User: What surface of the target does this minibinder cover? The target is an archaeal 8-oxo-dGTP diphosphatase.

Target sequence: MEEYPVLVAAAIIVSGGKVLVSRKHEDSRFGPGKWEFPGGKVDFGEHPEASVRRELNEELGIDVETGPLYEILSHVYEIGGEKRHVVILFYLCRIVDGTPSSLESQEFAWVDRTELGSLSFVEGDLPIVDMLQNDSGVWSIRGQDRKI

Starting binder: HELTEEEIEERVDEIVERVLAELAAQGFSERAQRRVRSQLEFFLPDLIEQFPLGFDAFFEAALKASQAWLRARRSPTKSLGEYLERYLEQAAEQ

This is the structural model for those sequences.
Amino acid sequence: MEEYPVLVAAAIIVSGGKVLVSRKHEDSRFGPGKWEFPGGKVDFGEHPEASVRRELNEELGIDVETGPLYEILSHVYEIGGEKRHVVILFYLCRIVDGTPSSLESQEFAWVDRTELGSLSFVEGDLPIVDMLQNDSGVWSIRGQDRKI
Amino acid sequence: HELTEEEIEERVDEIVERVLAELAAQGFSERAQRRVRSQLEFFLPDLIEQFPLGFDAFFEAALKASQAWLRARRSPTKSLGEYLERYLEQAAEQ
């Protein structure tokens, strides 16, 4: 039996000293109700930067500009004998249009550096949480000033 | 007197080009230069607003931060943003 990794692209967006995170649906197979950085699977023929832009538009109704690749992580999730190998490319991103919006079934939050540590993240994203906790330069990004 | 978005973009472009020119003159590879460009373009817009330094002081801090970041090959957990913040803070204290 041959298993291939799934490639995922995710966004790290900081604005007003807070980072944008989203919560997986309770019916998700891997990490139900856990927090993660927004993003999704890279489609066939799609560049990972395009994947993150598309996913942020689809999930949150925002247009983002991708900046540098922050980190690549690899994790194997296992539930009931089913394994899923995920390789995640994390891009620093900026919102260039729109305000994140949630319809009735979406959960997302802007969380500050202190709050980030209190959330229950999917295991595969924990190293990014640790890296962000130790990277003061990222927390100084002001981004769009949407709360004025 | 706050800078407009156009003034910020113009200053970012000038700083980036001068930092990259100096890195090239010092023998840093094209790949190192592309890494620095991507990081500077991402972080500088906010930092210019946070640190209202004159152009020369800002350029010198950004160059030093970029050099230090490139030379710290074994410190992968920090963005250029953290280096920029440190050197800009030092420059602002003078």

Reply: It covers strand residues around target P68, L92 and R94, and a neighbouring stretch of helix and loop from M131 to R142. Binder helix 2 lies across the strands, while a loop and helix 4 approach target D135 and S140. All structures and binding outcomes here come from computation, not measurement.

User: What happens in the first step, F42D+D46N?

Reply: Predicted affinity falls sharply, and no reliable pose emerges. Binder F42 normally rests against target P68, L92 and I141, while binder D46 forms a salt bridge with target R94. Putting charge on that greasy patch and neutralizing the bridge could both hurt.

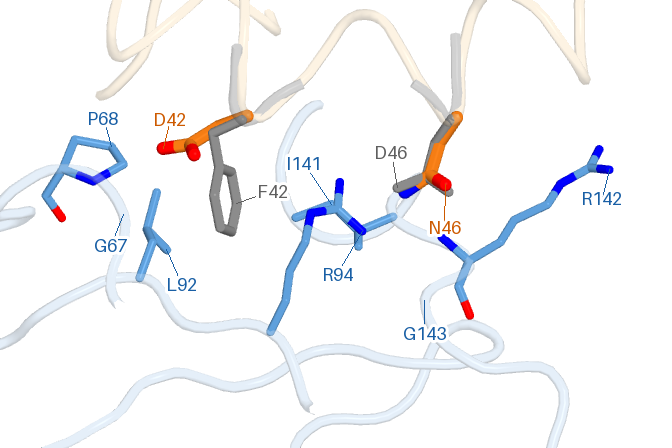
F42D+D46N overlaid on the earlier pose near target L92 and R94, with old side chains gray, new ones orange and target residues blue. In every panel, a dashed line is a polar contact in that particular model; the text follows the consensus of the predictions, so the two can differ.

User: And F42V+T77K?

Reply: Computed binding goes far down, again without a dependable pose. Binder T77 only grazes the target, so the likelier cause is valine being too small to replace the F42 ring.

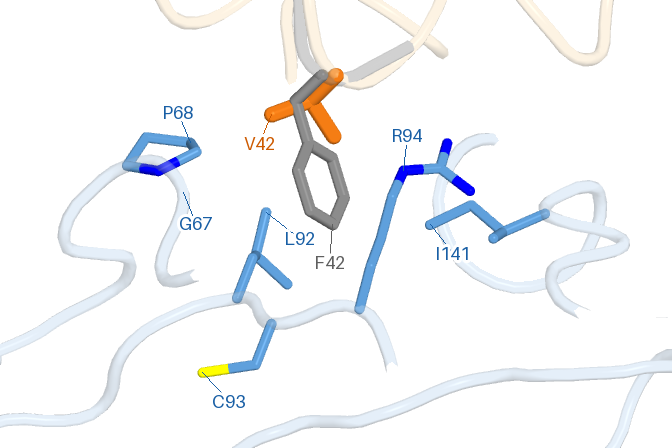
F42V overlaid on the earlier pose beside target P68 and L92.

User: What about T77L+E85Y?

Reply: Predicted affinity is essentially unchanged, so the baseline stays. Leucine hardly reaches target M131. Tyrosine trades glutamate's hydrogen bond to target S140 for packing against S136 and S140, apparently an even exchange.

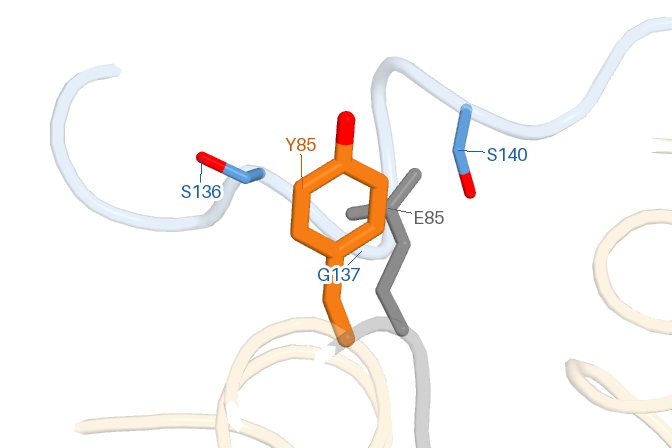
E85Y beside target S136 and S140.

User: How does D46V+G81E fare?

Reply: Predicted affinity is much lower, and the pose is uncertain. Valine cannot reproduce aspartate's salt bridge to target R94 or its hydrogen bond to the R142 backbone. Glutamate may also crowd target G137, which binder G81 just brushes.

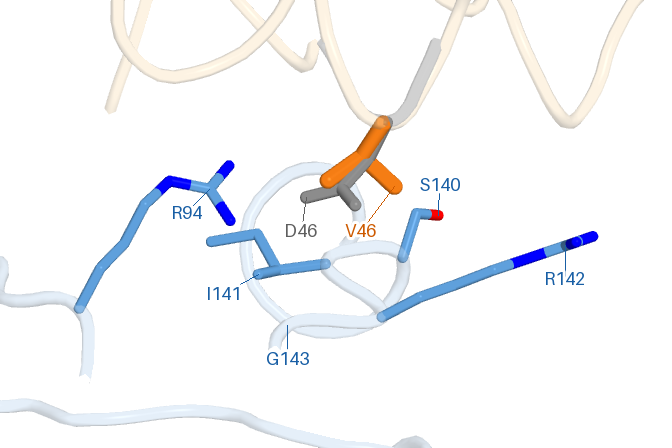
D46V overlaid on the earlier pose near target R94 and R142.

User: Next is Q50K+G81D.

Reply: Computed binding drops steeply, with no trustworthy pose. Both original residues make only marginal contact, so lost interactions explain little. Lysine might repel target R142, or aspartate might not fit beside G137.

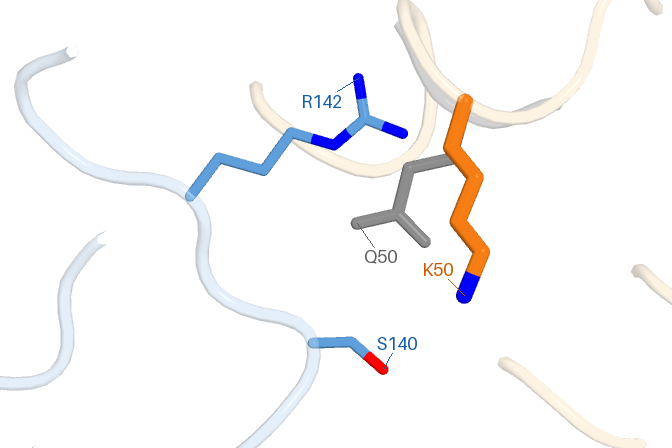
Q50K overlaid on the earlier pose near target S140 and R142.

User: What does F42L+K78Y do?

Reply: Predicted affinity falls a long way, and the binder finds no convincing placement. Binder K78 only skims target N134 and D135, so suspicion rests on position 42. Leucine is hydrophobic but lacks phenylalanine's broad, flat face.

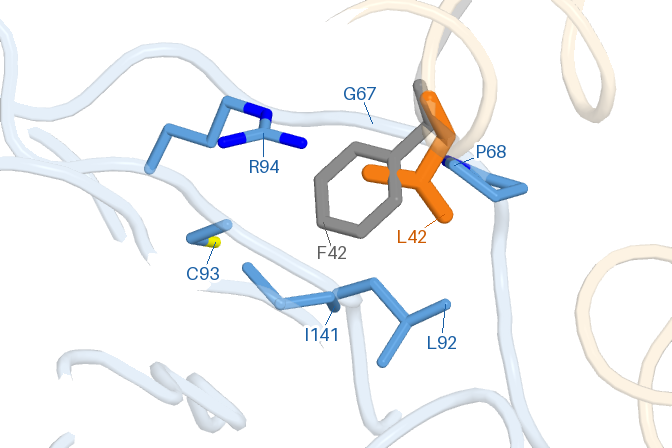
F42L overlaid on the earlier pose beside target P68 and L92.

User: And S79R+E82M?

Reply: Computed binding goes down heavily, leaving the pose unresolved. Methionine removes an acid near target D135, which should be welcome. But binder S79 hydrogen-bonds to D135 through both backbone and side chain, and bulky arginine may disrupt that close fit.

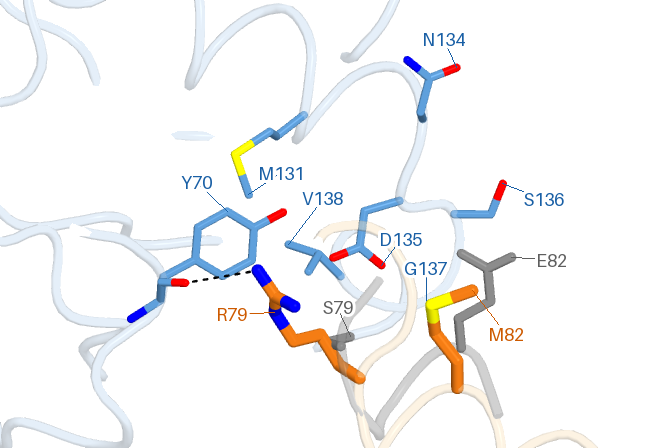
S79R+E82M around target Y70 and D135.

User: What comes of D46N+E85D?

Reply: Predicted affinity is lower. Asparagine hydrogen-bonds to target S140 and R142 but gives up the R94 salt bridge and the I141 contact. The shorter aspartate at 85 loses its hydrogen bond to target S140. Either change could be responsible.

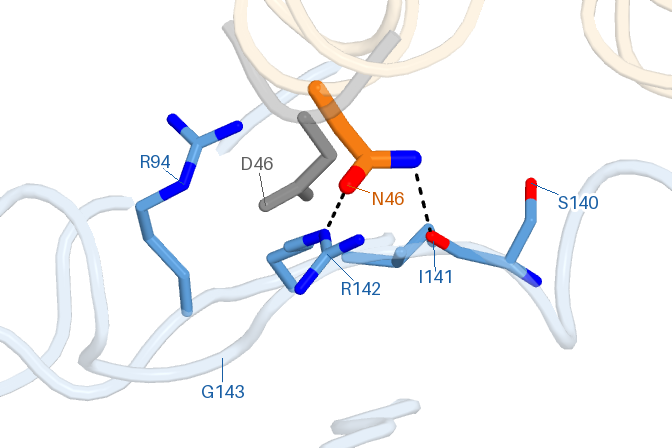
D46N near target R94, S140 and R142.

User: Suppose the pair is F43W+D46N.

Reply: Predicted affinity falls greatly, and no pose is credible. Binder F43 nestles among target L92, V138 and I141. Tryptophan may be oversized there, compounding the loss of charge at 46.

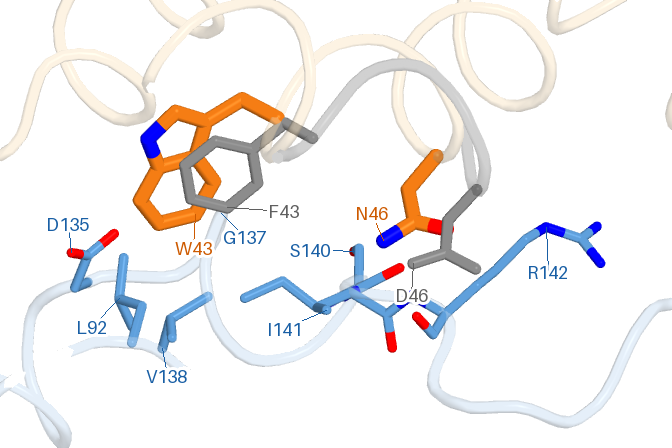
F43W+D46N near target L92, V138 and R142.

User: And F43W+E82Y?

Reply: Computed binding is far lower. Tryptophan keeps phenylalanine's partners and adds target G137, while tyrosine leans against target D135 in place of a repelling acid. Binder F42 loses touch with target C93, hinting at displacement, but the contacts hardly explain so large a drop.

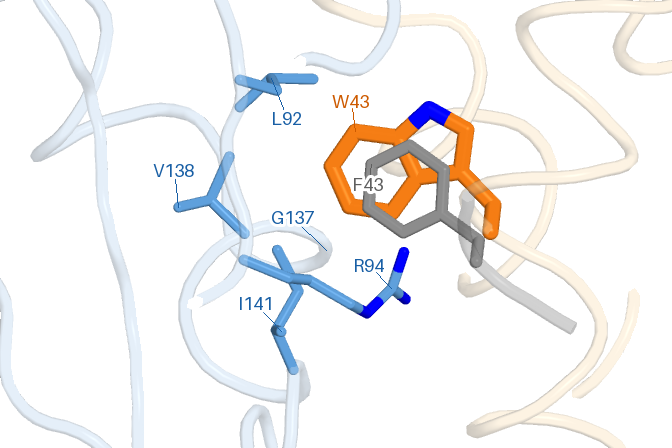
F43W among target L92, V138 and I141.

User: How about S79N+E85I?

Reply: Predicted affinity falls. Asparagine keeps a side-chain hydrogen bond to target D135 but loses the backbone one. Isoleucine forfeits the bond to target S140 and gains little packing, so both anchors look looser.

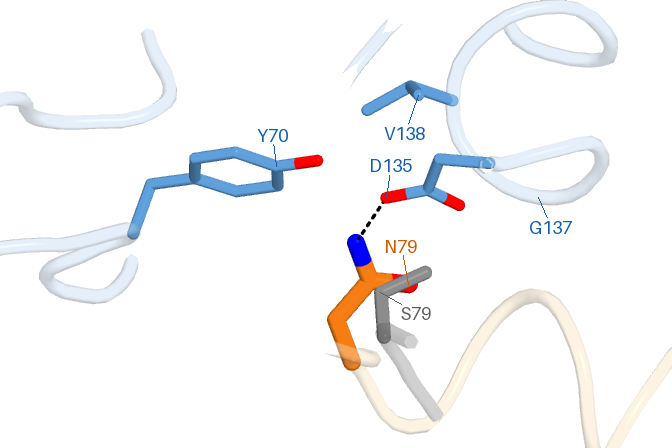
S79N beside target Y70 and D135.

User: What follows from F43L+E82S?

Reply: Computed binding goes down markedly, without a reliable pose. Serine removes the repulsion with target D135, but leucine may underfill the space by target L92 and V138. Alongside the tryptophan results, that suggests phenylalanine is the fitting size.

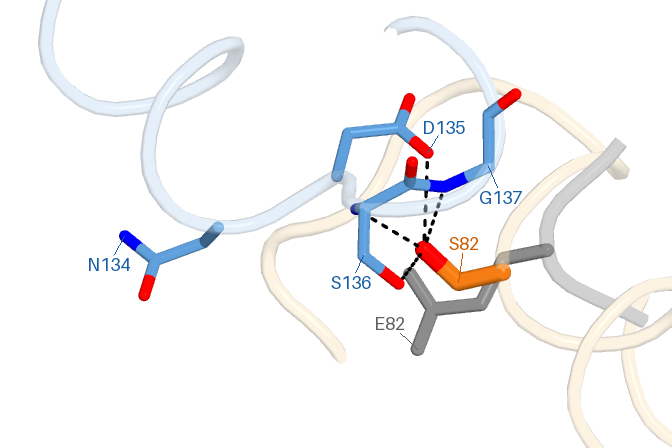
E82S near target D135 and S136.

User: Then K78V+E82H?

Reply: Predicted affinity rises, making this the baseline. Valine settles against target D135, which lysine scarcely reached. Histidine replaces the acid facing D135 and hydrogen-bonds to the backbone and side chain of target S136. Binder S38 also gains contact with target P68. The credit cannot be divided between the replacements.

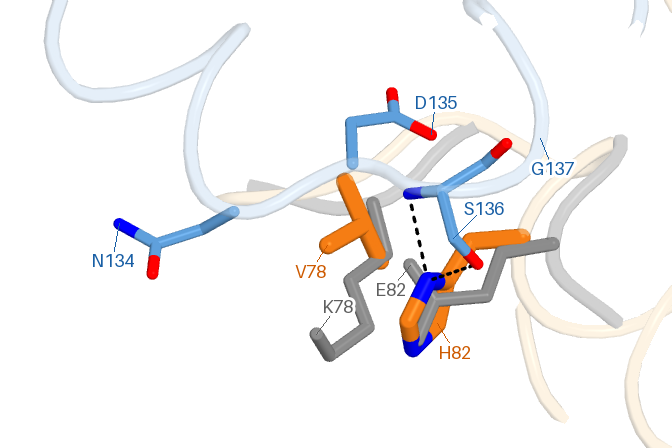
K78V+E82H beside target D135 and S136.

User: From there, what does G81H+H82N do?

Reply: Predicted affinity is much lower. Asparagine bonds to target D135 instead of S136, and the new histidine presses against target G137. Binder F43 loses target G137 and V138, and binder Q50 loses its bond to target S140. Bulk at 81 may wedge the partners apart, consistent with the acids tried there.

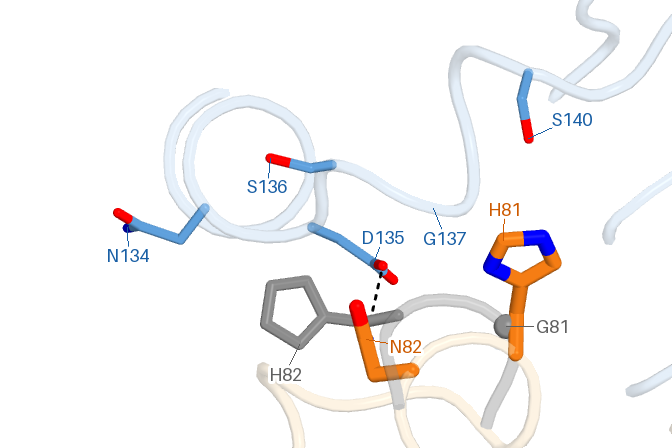
G81H+H82N near target D135, S136 and G137.

User: And Q39Y+L47F?

Reply: Computed binding goes up, and both replacements join the baseline. Tyrosine takes over glutamine's contact with target P68, and aromatic rings often stack well on proline. Phenylalanine lies against target S140, which leucine only grazed. Binder S79 gains target Y70, although binder D46 loses a salt bridge to target R146.

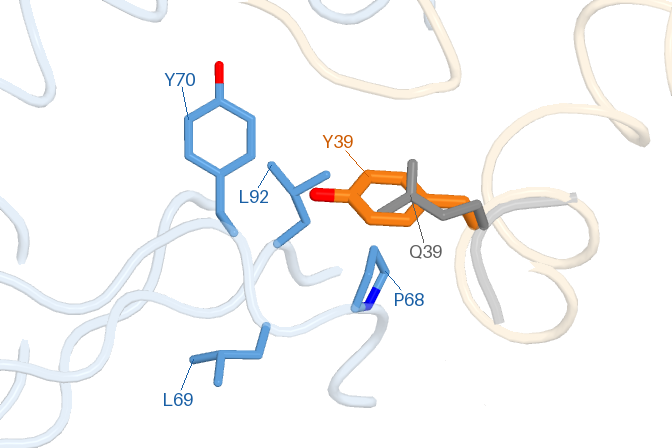
Q39Y beside target P68 and Y70.

User: What about S38H+D46Q?

Reply: Predicted affinity is lower. Histidine touches target P68 just as serine does. Glutamine keeps target I141 but loses aspartate's hydrogen bonds to the backbone of R142 and G143, and binder F42 slips off target R94 and I141. The longer side chain may misfit this loop.

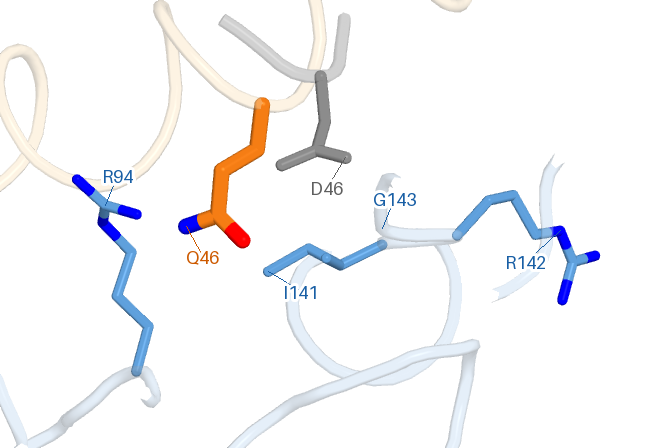
D46Q near target I141, R142 and G143.

User: How does T77K+E85L turn out?

Reply: Predicted affinity is higher, so this becomes the baseline. Lysine reaches further than threonine, forming a salt bridge with target E71 and lying along M131. Leucine exchanges glutamate's hydrogen bonds for nonpolar contact across target S136, G137 and S140. T77K appearing in a gain also supports blaming F42V for the earlier loss, though the baseline differs.

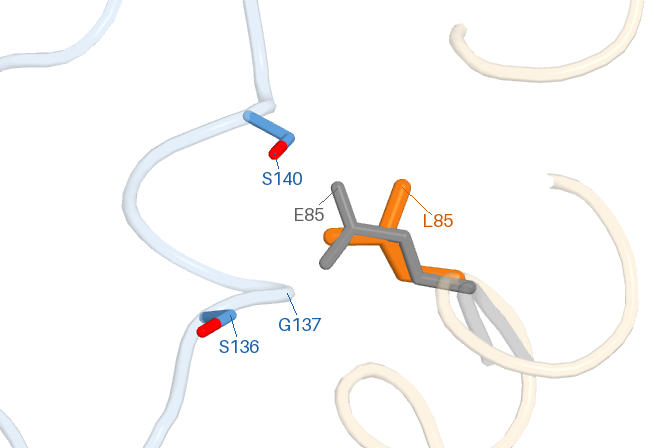
E85L against target S136, G137 and S140.

User: And Y39I+L85T?

Reply: Computed binding goes down substantially. Isoleucine still meets target P68, but without a ring, and threonine pulls back from target S136, G137 and S140. Binder S38 and Q50 also lose their packing against target P68 and R142, respectively. Both replacements probably cover less surface.

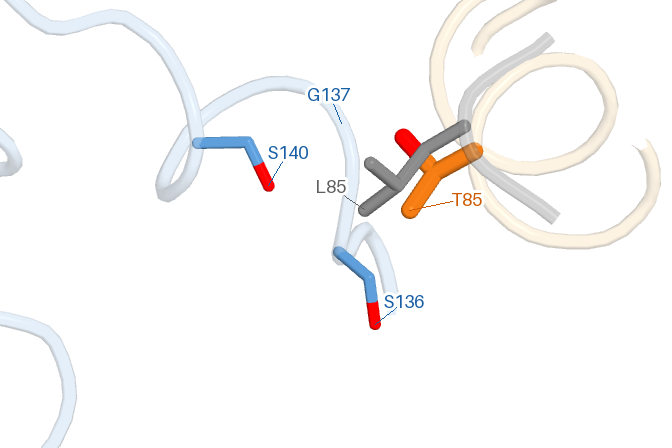
L85T near target S136, G137 and S140.

User: Which design is best overall?

Reply: The one carrying Q39Y+L47F+T77K+K78V+E82H+E85L. Its predicted affinity is far higher than the starting binder's, and its interface is modelled with confidence.

Final binder: HELTEEEIEERVDEIVERVLAELAAQGFSERAQRRVRSYLEFFLPDFIEQFPLGFDAFFEAALKASQAWLRARRSPKVSLGHYLLRYLEQAAEQ

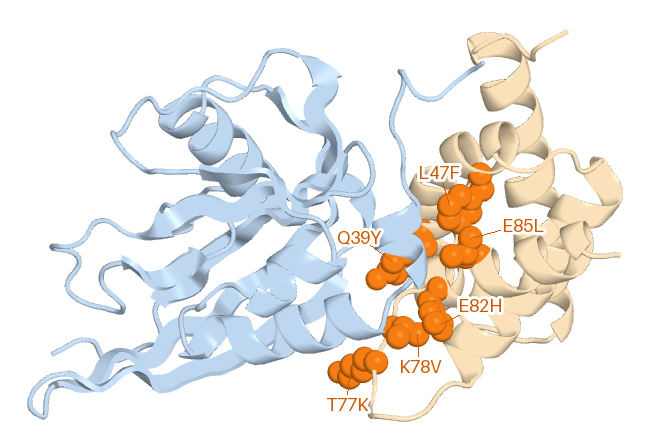
The final complex, with the target pale blue, the binder pale orange and the changed side chains as orange spheres.

User: So what does this target want from a binder?

Reply: The predictions favor phenylalanines at binder 42 and 43 over the hydrophobic patch around target L92, with aspartate at 46 bonding to the backbone of target R142 and G143. They also favor serine at 79 against target D135 and glycine at 81 beside target G137.

Around that core, the favored combinations have aromatics at binder 39 and 47, lysine at 77 for target E71, valine at 78, histidine at 82 for target S136, and leucine at 85. These arrive in pairs, so their individual contributions remain uncertain.

The predictions argue against resizing either core phenylalanine, replacing D46, enlarging 79 or 81, and putting short or beta-branched side chains at 85.